# Side-chain replacements in a minibinder against a DUF2380 domain

The starting design is a 67-residue minibinder that rests three helices and a connecting loop against its target, a bacterial DUF2380 domain-containing protein. All structures and outcomes here are computed predictions, and none comes from an experiment.

Target sequence: MQRLKLISNQRNLLLIFLLFVPSAHADVRMAILNFELKDLTLAPGTEAELERTASIAPLLRNELEKKYGYQIIAIGSHIQEKADVSVGYLFGHADVAADLCKQHGADWIVAGRLHKPSFLFAYIIAHLTNCNTKKPAGNYTIEVKGYAKNLTARGVENLAIKINQSIHTE

Starting design: QISREELAEIARKSGLDQIFLDDLRREMRKEGVDLGDDLDDVDEEIYERVFEKVEKRIRRRAERIMQ

Co-folded model of the target and the binder:
Amino acid sequence: MQRLKLISNQRNLLLIFLLFVPSAHADVRMAILNFELKDLTLAPGTEAELERTASIAPLLRNELEKKYGYQIIAIGSHIQEKADVSVGYLFGHADVAADLCKQHGADWIVAGRLHKPSFLFAYIIAHLTNCNTKKPAGNYTIEVKGYAKNLTARGVENLAIKINQSIHTE
Amino acid sequence: QISREELAEIARKSGLDQIFLDDLRREMRKEGVDLGDDLDDVDEEIYERVFEKVEKRIRRRAERIMQ
């Protein structure tokens, strides 16, 4: 009698628990670092290029969250700056980025760069790292042919598609 | 034909980047669009067409410099 009631209550509690588990709904837990500007032009680091570069991570966080239902895990800018011991360190060291990622409770981390080799072309470059394995899981290069807001936003939309494909393609 | 990386390096070293921006602004004005210094939105179809046109001109100049 008591064992049967306990089993029934446990099955009902499991059903209710599964319905209310906050991160069980196939949520991807992702940290997205601020992007860095690598400007090789004769006029490096203009206000417009710094603003464009600063817009990329927020745009990508919003795109993945709104369209794909990702849980975005915050890493504070001061934490990133401290961990990034030189320009491009986290971008170039997937294992270090993965450690930072796990310390904040994420399963994936994106490190990225706006690479501007000339006024002709700019590239949004991103590295996806699986923070559990500490291994690279994707490398993406998106061409942006100008710095208008809609061109940058479109580049970020394309980046989000590629990231989501990599995570959900088996 | 030179790679995009080679084009970017030649353009940076040879001042073709500035010629590109001047040409791009001029061609966009012919389409009725003033490209400013700000990040305002552009008509993507017009911009892509003009960009491709101007890129071809700059690429030919870069290839002549390589000779």

The binder's helices gather around target residues P117 to F121, a mostly hydrophobic loop leading into a strand. From helix 1, L7 touches target L120 and F121, and A8 meets target P117. From helix 2, F20 and L21 lie against target F119, while D17 hydrogen-bonds to that residue's backbone. Helix 3 places F51 against target L120, F121 and K145.

The binder's loop reaches a second patch, where L39 contacts target A48, E51, Y147 and K149. Salt bridges join binder R4 to target E143, binder E44 to target R154, and binder E48 to target K145. Each variant is made from the working design, the best one so far, and is compared with it.

## L to W at position 39 and F to W at position 51

Predicted affinity is lower with the two tryptophans. They replace binder L39 at the second patch and binder F51 beside target L120 and F121, and the variant has no reliable placement on the target. An indole may be too bulky at one site or both, but the effects cannot be separated. The starting design remains the working design.

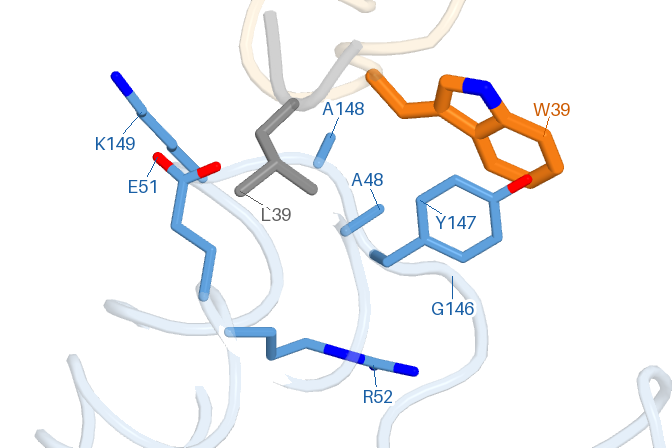
L to W at position 39, overlaid on the earlier pose near target A48, E51, Y147 and K149, with the old side chain gray, the new one orange and target residues blue. The close-ups each come from a single predicted structure, whose polar contacts are dashed; the discussion ignores those that don't recur across predictions.

## R to K at position 12

The calculation disfavors this replacement, and it is dropped. In helix 1, binder R12 lies against target L40 and hydrogen-bonds to the backbone of target P117. With lysine, the binder's position becomes uncertain. Since the positive charge is preserved, arginine's longer reach or its broad hydrogen-bonding head probably matters here.

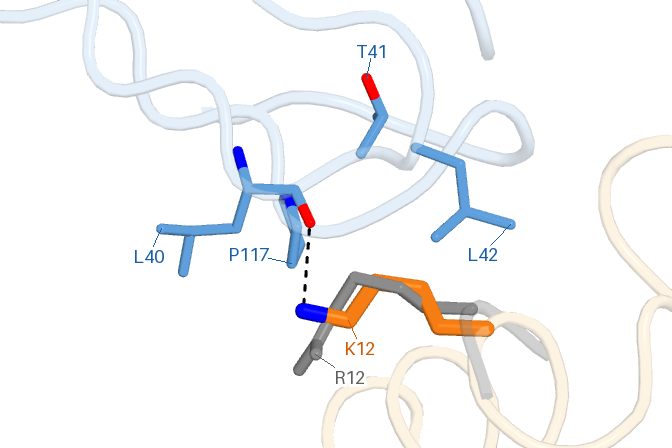
R to K at position 12, beside target L40, T41, L42 and P117.

## E to D at position 52

The modelled interaction gets stronger. Binder E52, in helix 3, has no consistent partner, whereas D52 forms a salt bridge with target K145, which already pairs with binder E48. The shorter side chain seems to hold its carboxylate in a better place for that lysine. The gain comes despite binder L7 losing contact with target F121, and D52 enters the working design.

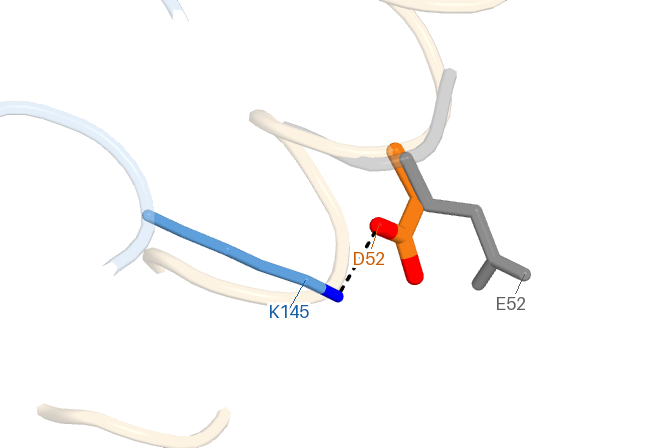
E to D at position 52, with target K145.

## R to Y at position 12 and L to K at position 35

Predicted affinity is much lower, and neither replacement is kept. Tyrosine takes the place of the arginine that bonds to the backbone of target P117, while lysine replaces a loop leucine that only grazes target Y147. No dependable arrangement of the complex emerges. The earlier result with lysine at position 12 makes the loss of R12 a plausible cause, though position 35 may contribute.

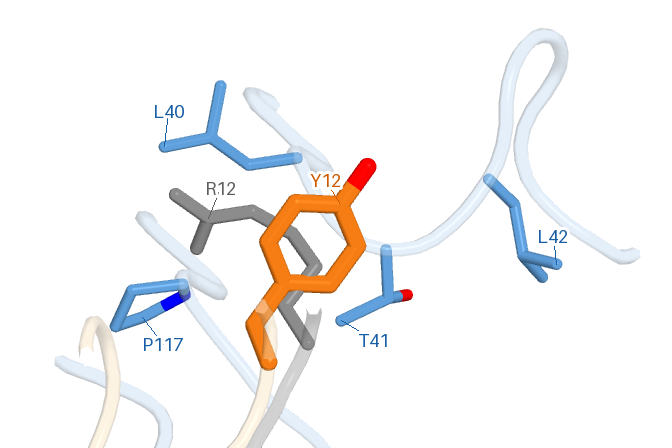
R to Y at position 12, near target L40, T41, L42 and P117.

## Y to V at position 47

Valine weakens the modelled interaction. From helix 3, binder Y47 hydrogen-bonds to the backbone of target K145 and rests against target K145, A148 and L151. V47, short and without a hydroxyl, makes no lasting contact.

The interface also shifts elsewhere. Binder E5 gains a hydrogen bond to target H115, binder D17 meets target L42, and binder D40 meets target K149. However, D17 loses its contact with target S118 and its bond to the target F119 backbone, and binder L7 leaves target L120. The working design keeps Y47.

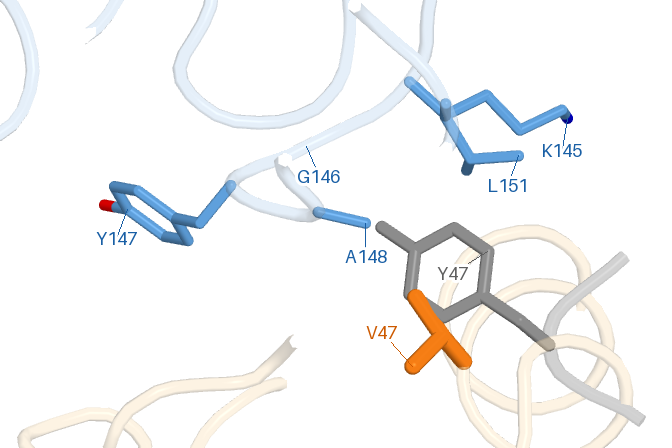
Y to V at position 47, alongside target K145, A148 and L151.

## A to L at position 8 and L to V at position 24

This pair is strongly disfavored by the calculation and is set aside. Binder A8 sits against target P117, while binder L24, in helix 2, has no regular contact with the target. The variant cannot be placed with confidence. Leucine might crowd the target loop, or valine might disturb the binder's own helix packing, but the contacts do not decide between these possibilities.

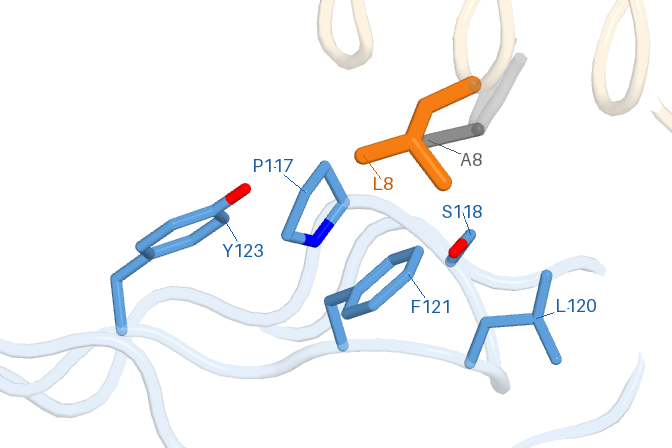
A to L at position 8, facing target P117, S118, F121 and Y123.

## F to L at position 51

Leucine gives a much lower predicted affinity, so F51 stays. The binder's phenyl ring spans target L120, F121 and K145, and without it the calculation finds no convincing pose. Leucine is also hydrophobic, which suggests that this surface needs the breadth or flatness of the ring as well as its nonpolar character.

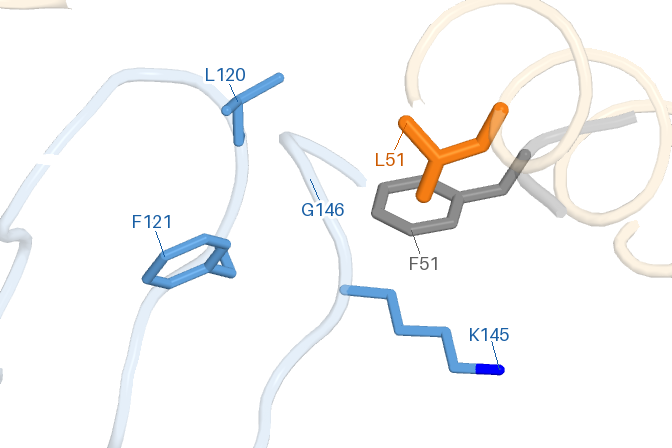
F to L at position 51, against target L120, F121, K145 and G146.

## R to W at position 4

Predicted affinity is essentially unchanged. Binder R4, in helix 1, touches target F121 and forms a salt bridge with target E143, but also sits near the like charge of target K145. W4 lies against all three and target Y123, with a hydrogen bond to E143.

Binder F20 gains contact with target F121, and binder L21 and L24 with target L120. In exchange, binder L7 loses target L120, and binder E48 and D52 both lose their salt bridges to target K145. Extra hydrophobic contact appears to offset the lost charge pairs. The working design retains R4.

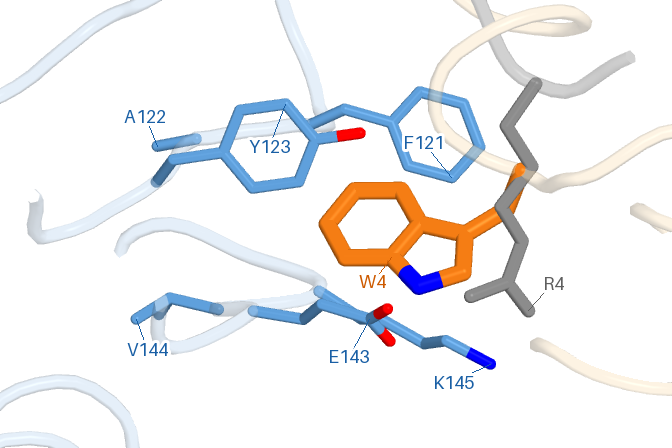
R to W at position 4, among target F121, Y123, E143 and K145.

## L to V at position 39 and Y to Q at position 47

The modelled interaction gets much weaker, and the variant is discarded. In the working design, L39 contacts target A48, R52, Y147 and K149, and binder Y47 bonds to the backbone of target K145. Valine has less reach than leucine, and glutamine can hydrogen-bond but lacks tyrosine's ring. Both sites may loosen, although the new pose is too uncertain to show this.

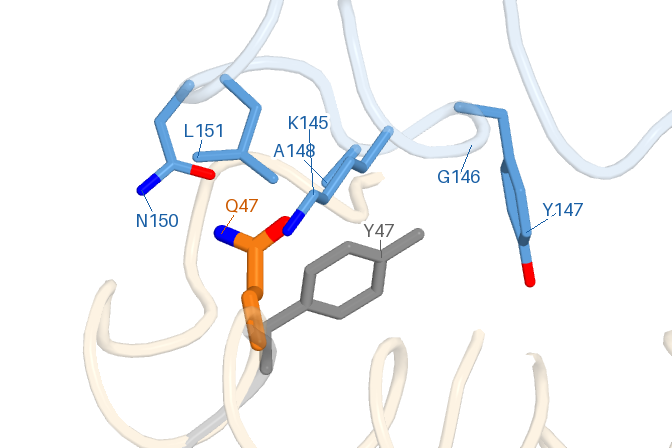
Y to Q at position 47, superimposed on the earlier pose near target K145, A148, N150 and L151.

## Y to A at position 47

Predicted affinity is lower with alanine, and the binder has no well-defined position. A methyl group can hardly reproduce tyrosine's bond to the target K145 backbone or its coverage of target A148 and L151. Together with the valine variant, this suggests that small side chains cannot reach that surface. Y47 is retained.

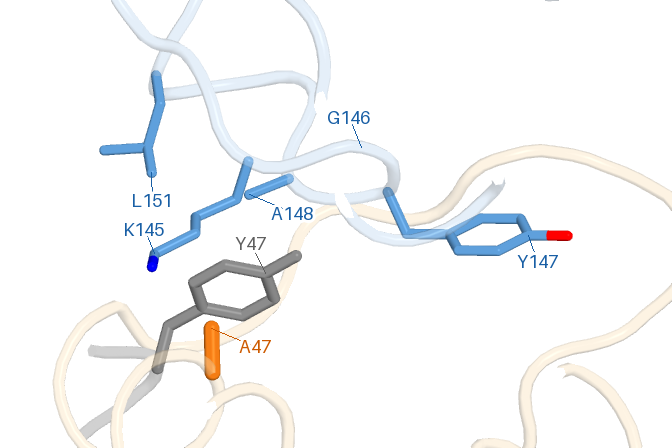
Y to A at position 47, beside target K145, A148 and L151.

## E to W at position 48

The calculation strongly disfavors tryptophan here, and E48 stays. This helix 3 glutamate shares target K145 with binder D52, each forming a salt bridge. The replacement removes a complementary charge and adds a large ring. Either could be costly, and there is no trustworthy pose from which to tell.

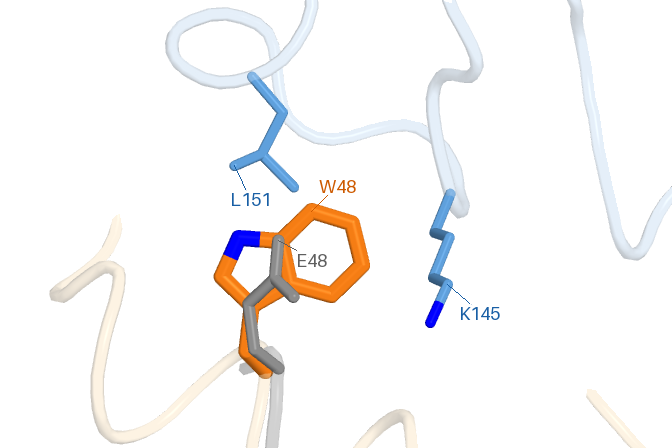
E to W at position 48, with target K145 and L151.

## R to K at position 12 and V to I at position 42

Together these make the modelled interaction much weaker, with no settled placement, and both are dropped. Binder R12 normally contacts target L40 and P117. Binder V42, in the loop, touches target A148 and bonds through its backbone to target N150. Lysine alone has a smaller cost on the starting design, so isoleucine's extra bulk may add to the loss, but the two backgrounds differ at position 52.

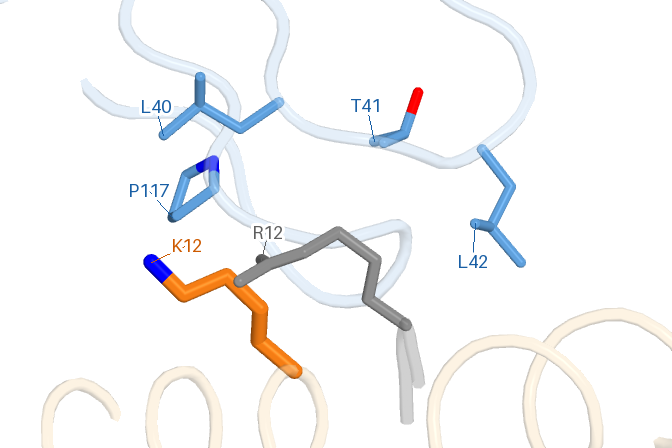
R to K at position 12, shown with target L40, T41, L42 and P117.

## A to M at position 8 and R to D at position 12

Predicted affinity is lower, and the working design stands. Binder A8 and R12 lie a helical turn apart, and both contact target P117. Methionine needs more room than alanine, while aspartate is short, oppositely charged and unable to donate arginine's hydrogen bond. With the variant's pose in doubt, the loss cannot be assigned to either one.

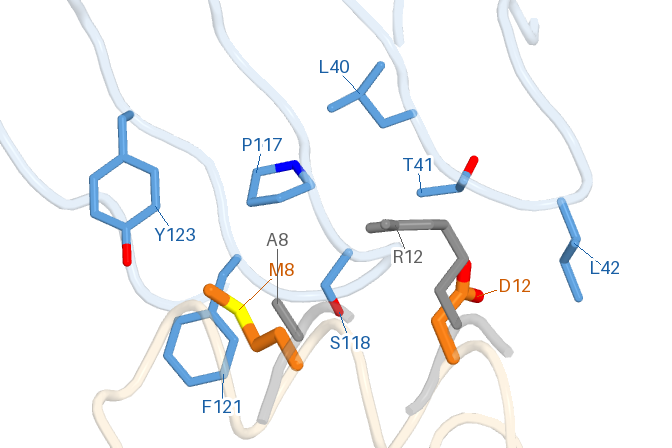
A to M at position 8 and R to D at position 12, near target L40, P117, S118 and Y123.

## A to N at position 8

The modelled interaction gets much stronger. Where binder A8 touches only target P117, N8 contacts target P117, S118 and F121 and hydrogen-bonds to target S118 and Y123. An amide can both donate and accept hydrogen bonds, which likely suits these two hydroxyl-bearing residues. Elsewhere, binder R4 is no longer close to the positive charge of target K145, and binder D41 stops resting against target N150. N8 joins D52 in the working design.

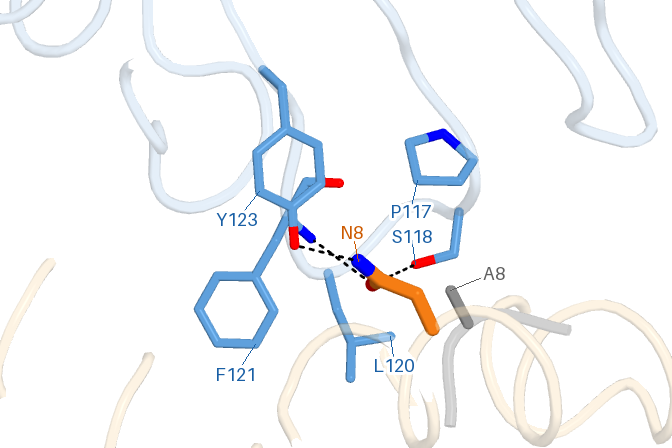
A to N at position 8, facing target P117, S118, F121 and Y123.

## D to E at position 38 and L to Y at position 39

Predicted affinity is higher with this pair of loop replacements. In the working design, L39 now touches only target Y147. Y39 instead lies against target A48, E51, R52, K149 and T152 and hydrogen-bonds to target S55. Binder position 38 stays peripheral, brushing target A48 before and target A48 and Y147 afterward.

Nearby, binder D40 gains a backbone-to-backbone hydrogen bond with target K149, and binder D41 and V42 settle against target N150 and A148, respectively. Binder N8 loses contact with target F121, and binder L21 with target Y147. The contacts point toward the tyrosine, but no variant isolates its effect. Both replacements are carried forward.

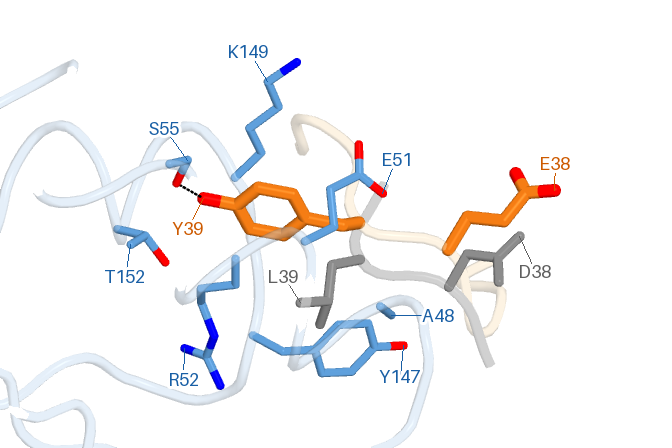
L to Y at position 39 and D to E at position 38, with target A48, E51, R52, S55, Y147, K149 and T152.

## N to D at position 8 and Y to L at position 39

This variant is disfavored by the calculation and is not kept. Binder D8 preserves the hydrogen bonds to target S118 and Y123. Binder L39, however, touches only target A148, giving up tyrosine's broad contact and its bond to target S55. The backbone bond between binder D40 and target K149 disappears, and binder E38 comes near the like charge of target E51. Binder R4 and D17 also lose close packing with target E143 and S118, respectively. A loosened loop is a reasonable explanation, though the new charge at position 8 may share responsibility.

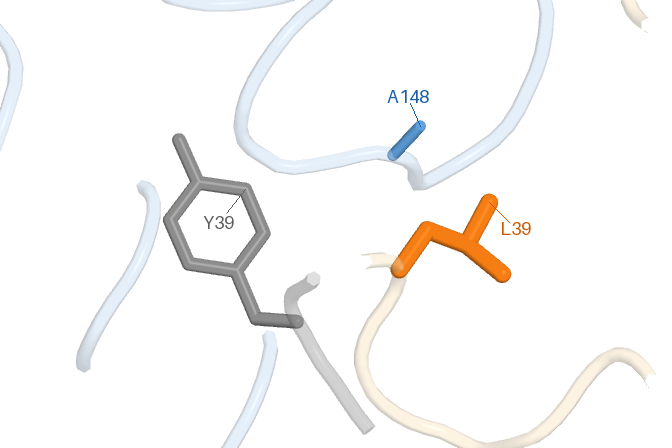
Y to L at position 39 beside target A148, with the old binder overlaid on the new pose.

## The final design

The best design overall carries A to N at position 8, D to E at position 38, L to Y at position 39 and E to D at position 52. Its predicted affinity is much higher than that of the starting design, and its interface is modelled with confidence.

Final sequence: QISREELNEIARKSGLDQIFLDDLRREMRKEGVDLGDEYDDVDEEIYERVFDKVEKRIRRRAERIMQ

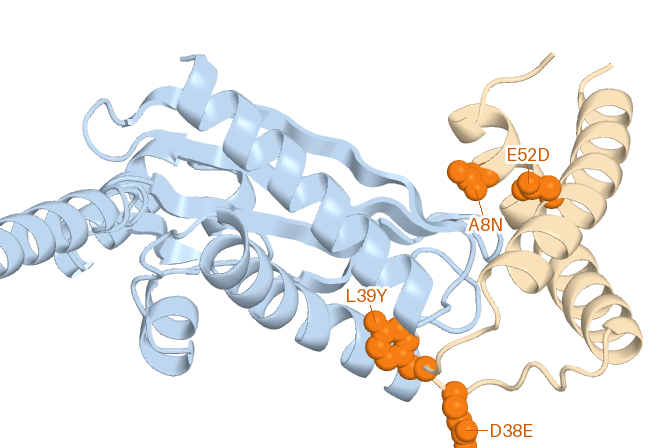
The whole final complex, with the target pale blue, the binder pale orange and the side chains that differ from the start as orange spheres.

## What this target wants from a binder

The predictions favor a hydrophobic center, with binder L7, F20, L21 and F51 covering target F119, L120 and F121. Around it they favor specific polar partners: asparagine at binder position 8 for target S118 and Y123, arginine at 12 for the target P117 backbone, and tyrosine at 47 for the target K145 backbone. Acidic side chains suit the target's basic residues, with binder E48 and D52 pairing with K145 and binder E44 with R154. In the binder's loop, tyrosine at 39, favored in company with E38, reaches the target helix bearing S55. Position 4 accepts arginine or tryptophan about equally.

The predictions argue against shrinking binder Y47 or F51, exchanging R12 even for lysine, and putting tryptophan in place of E48. Larger nonpolar residues at position 8, and tryptophan or valine at 39, also appear in disfavored variants, although always with a second replacement, so those warnings are less certain.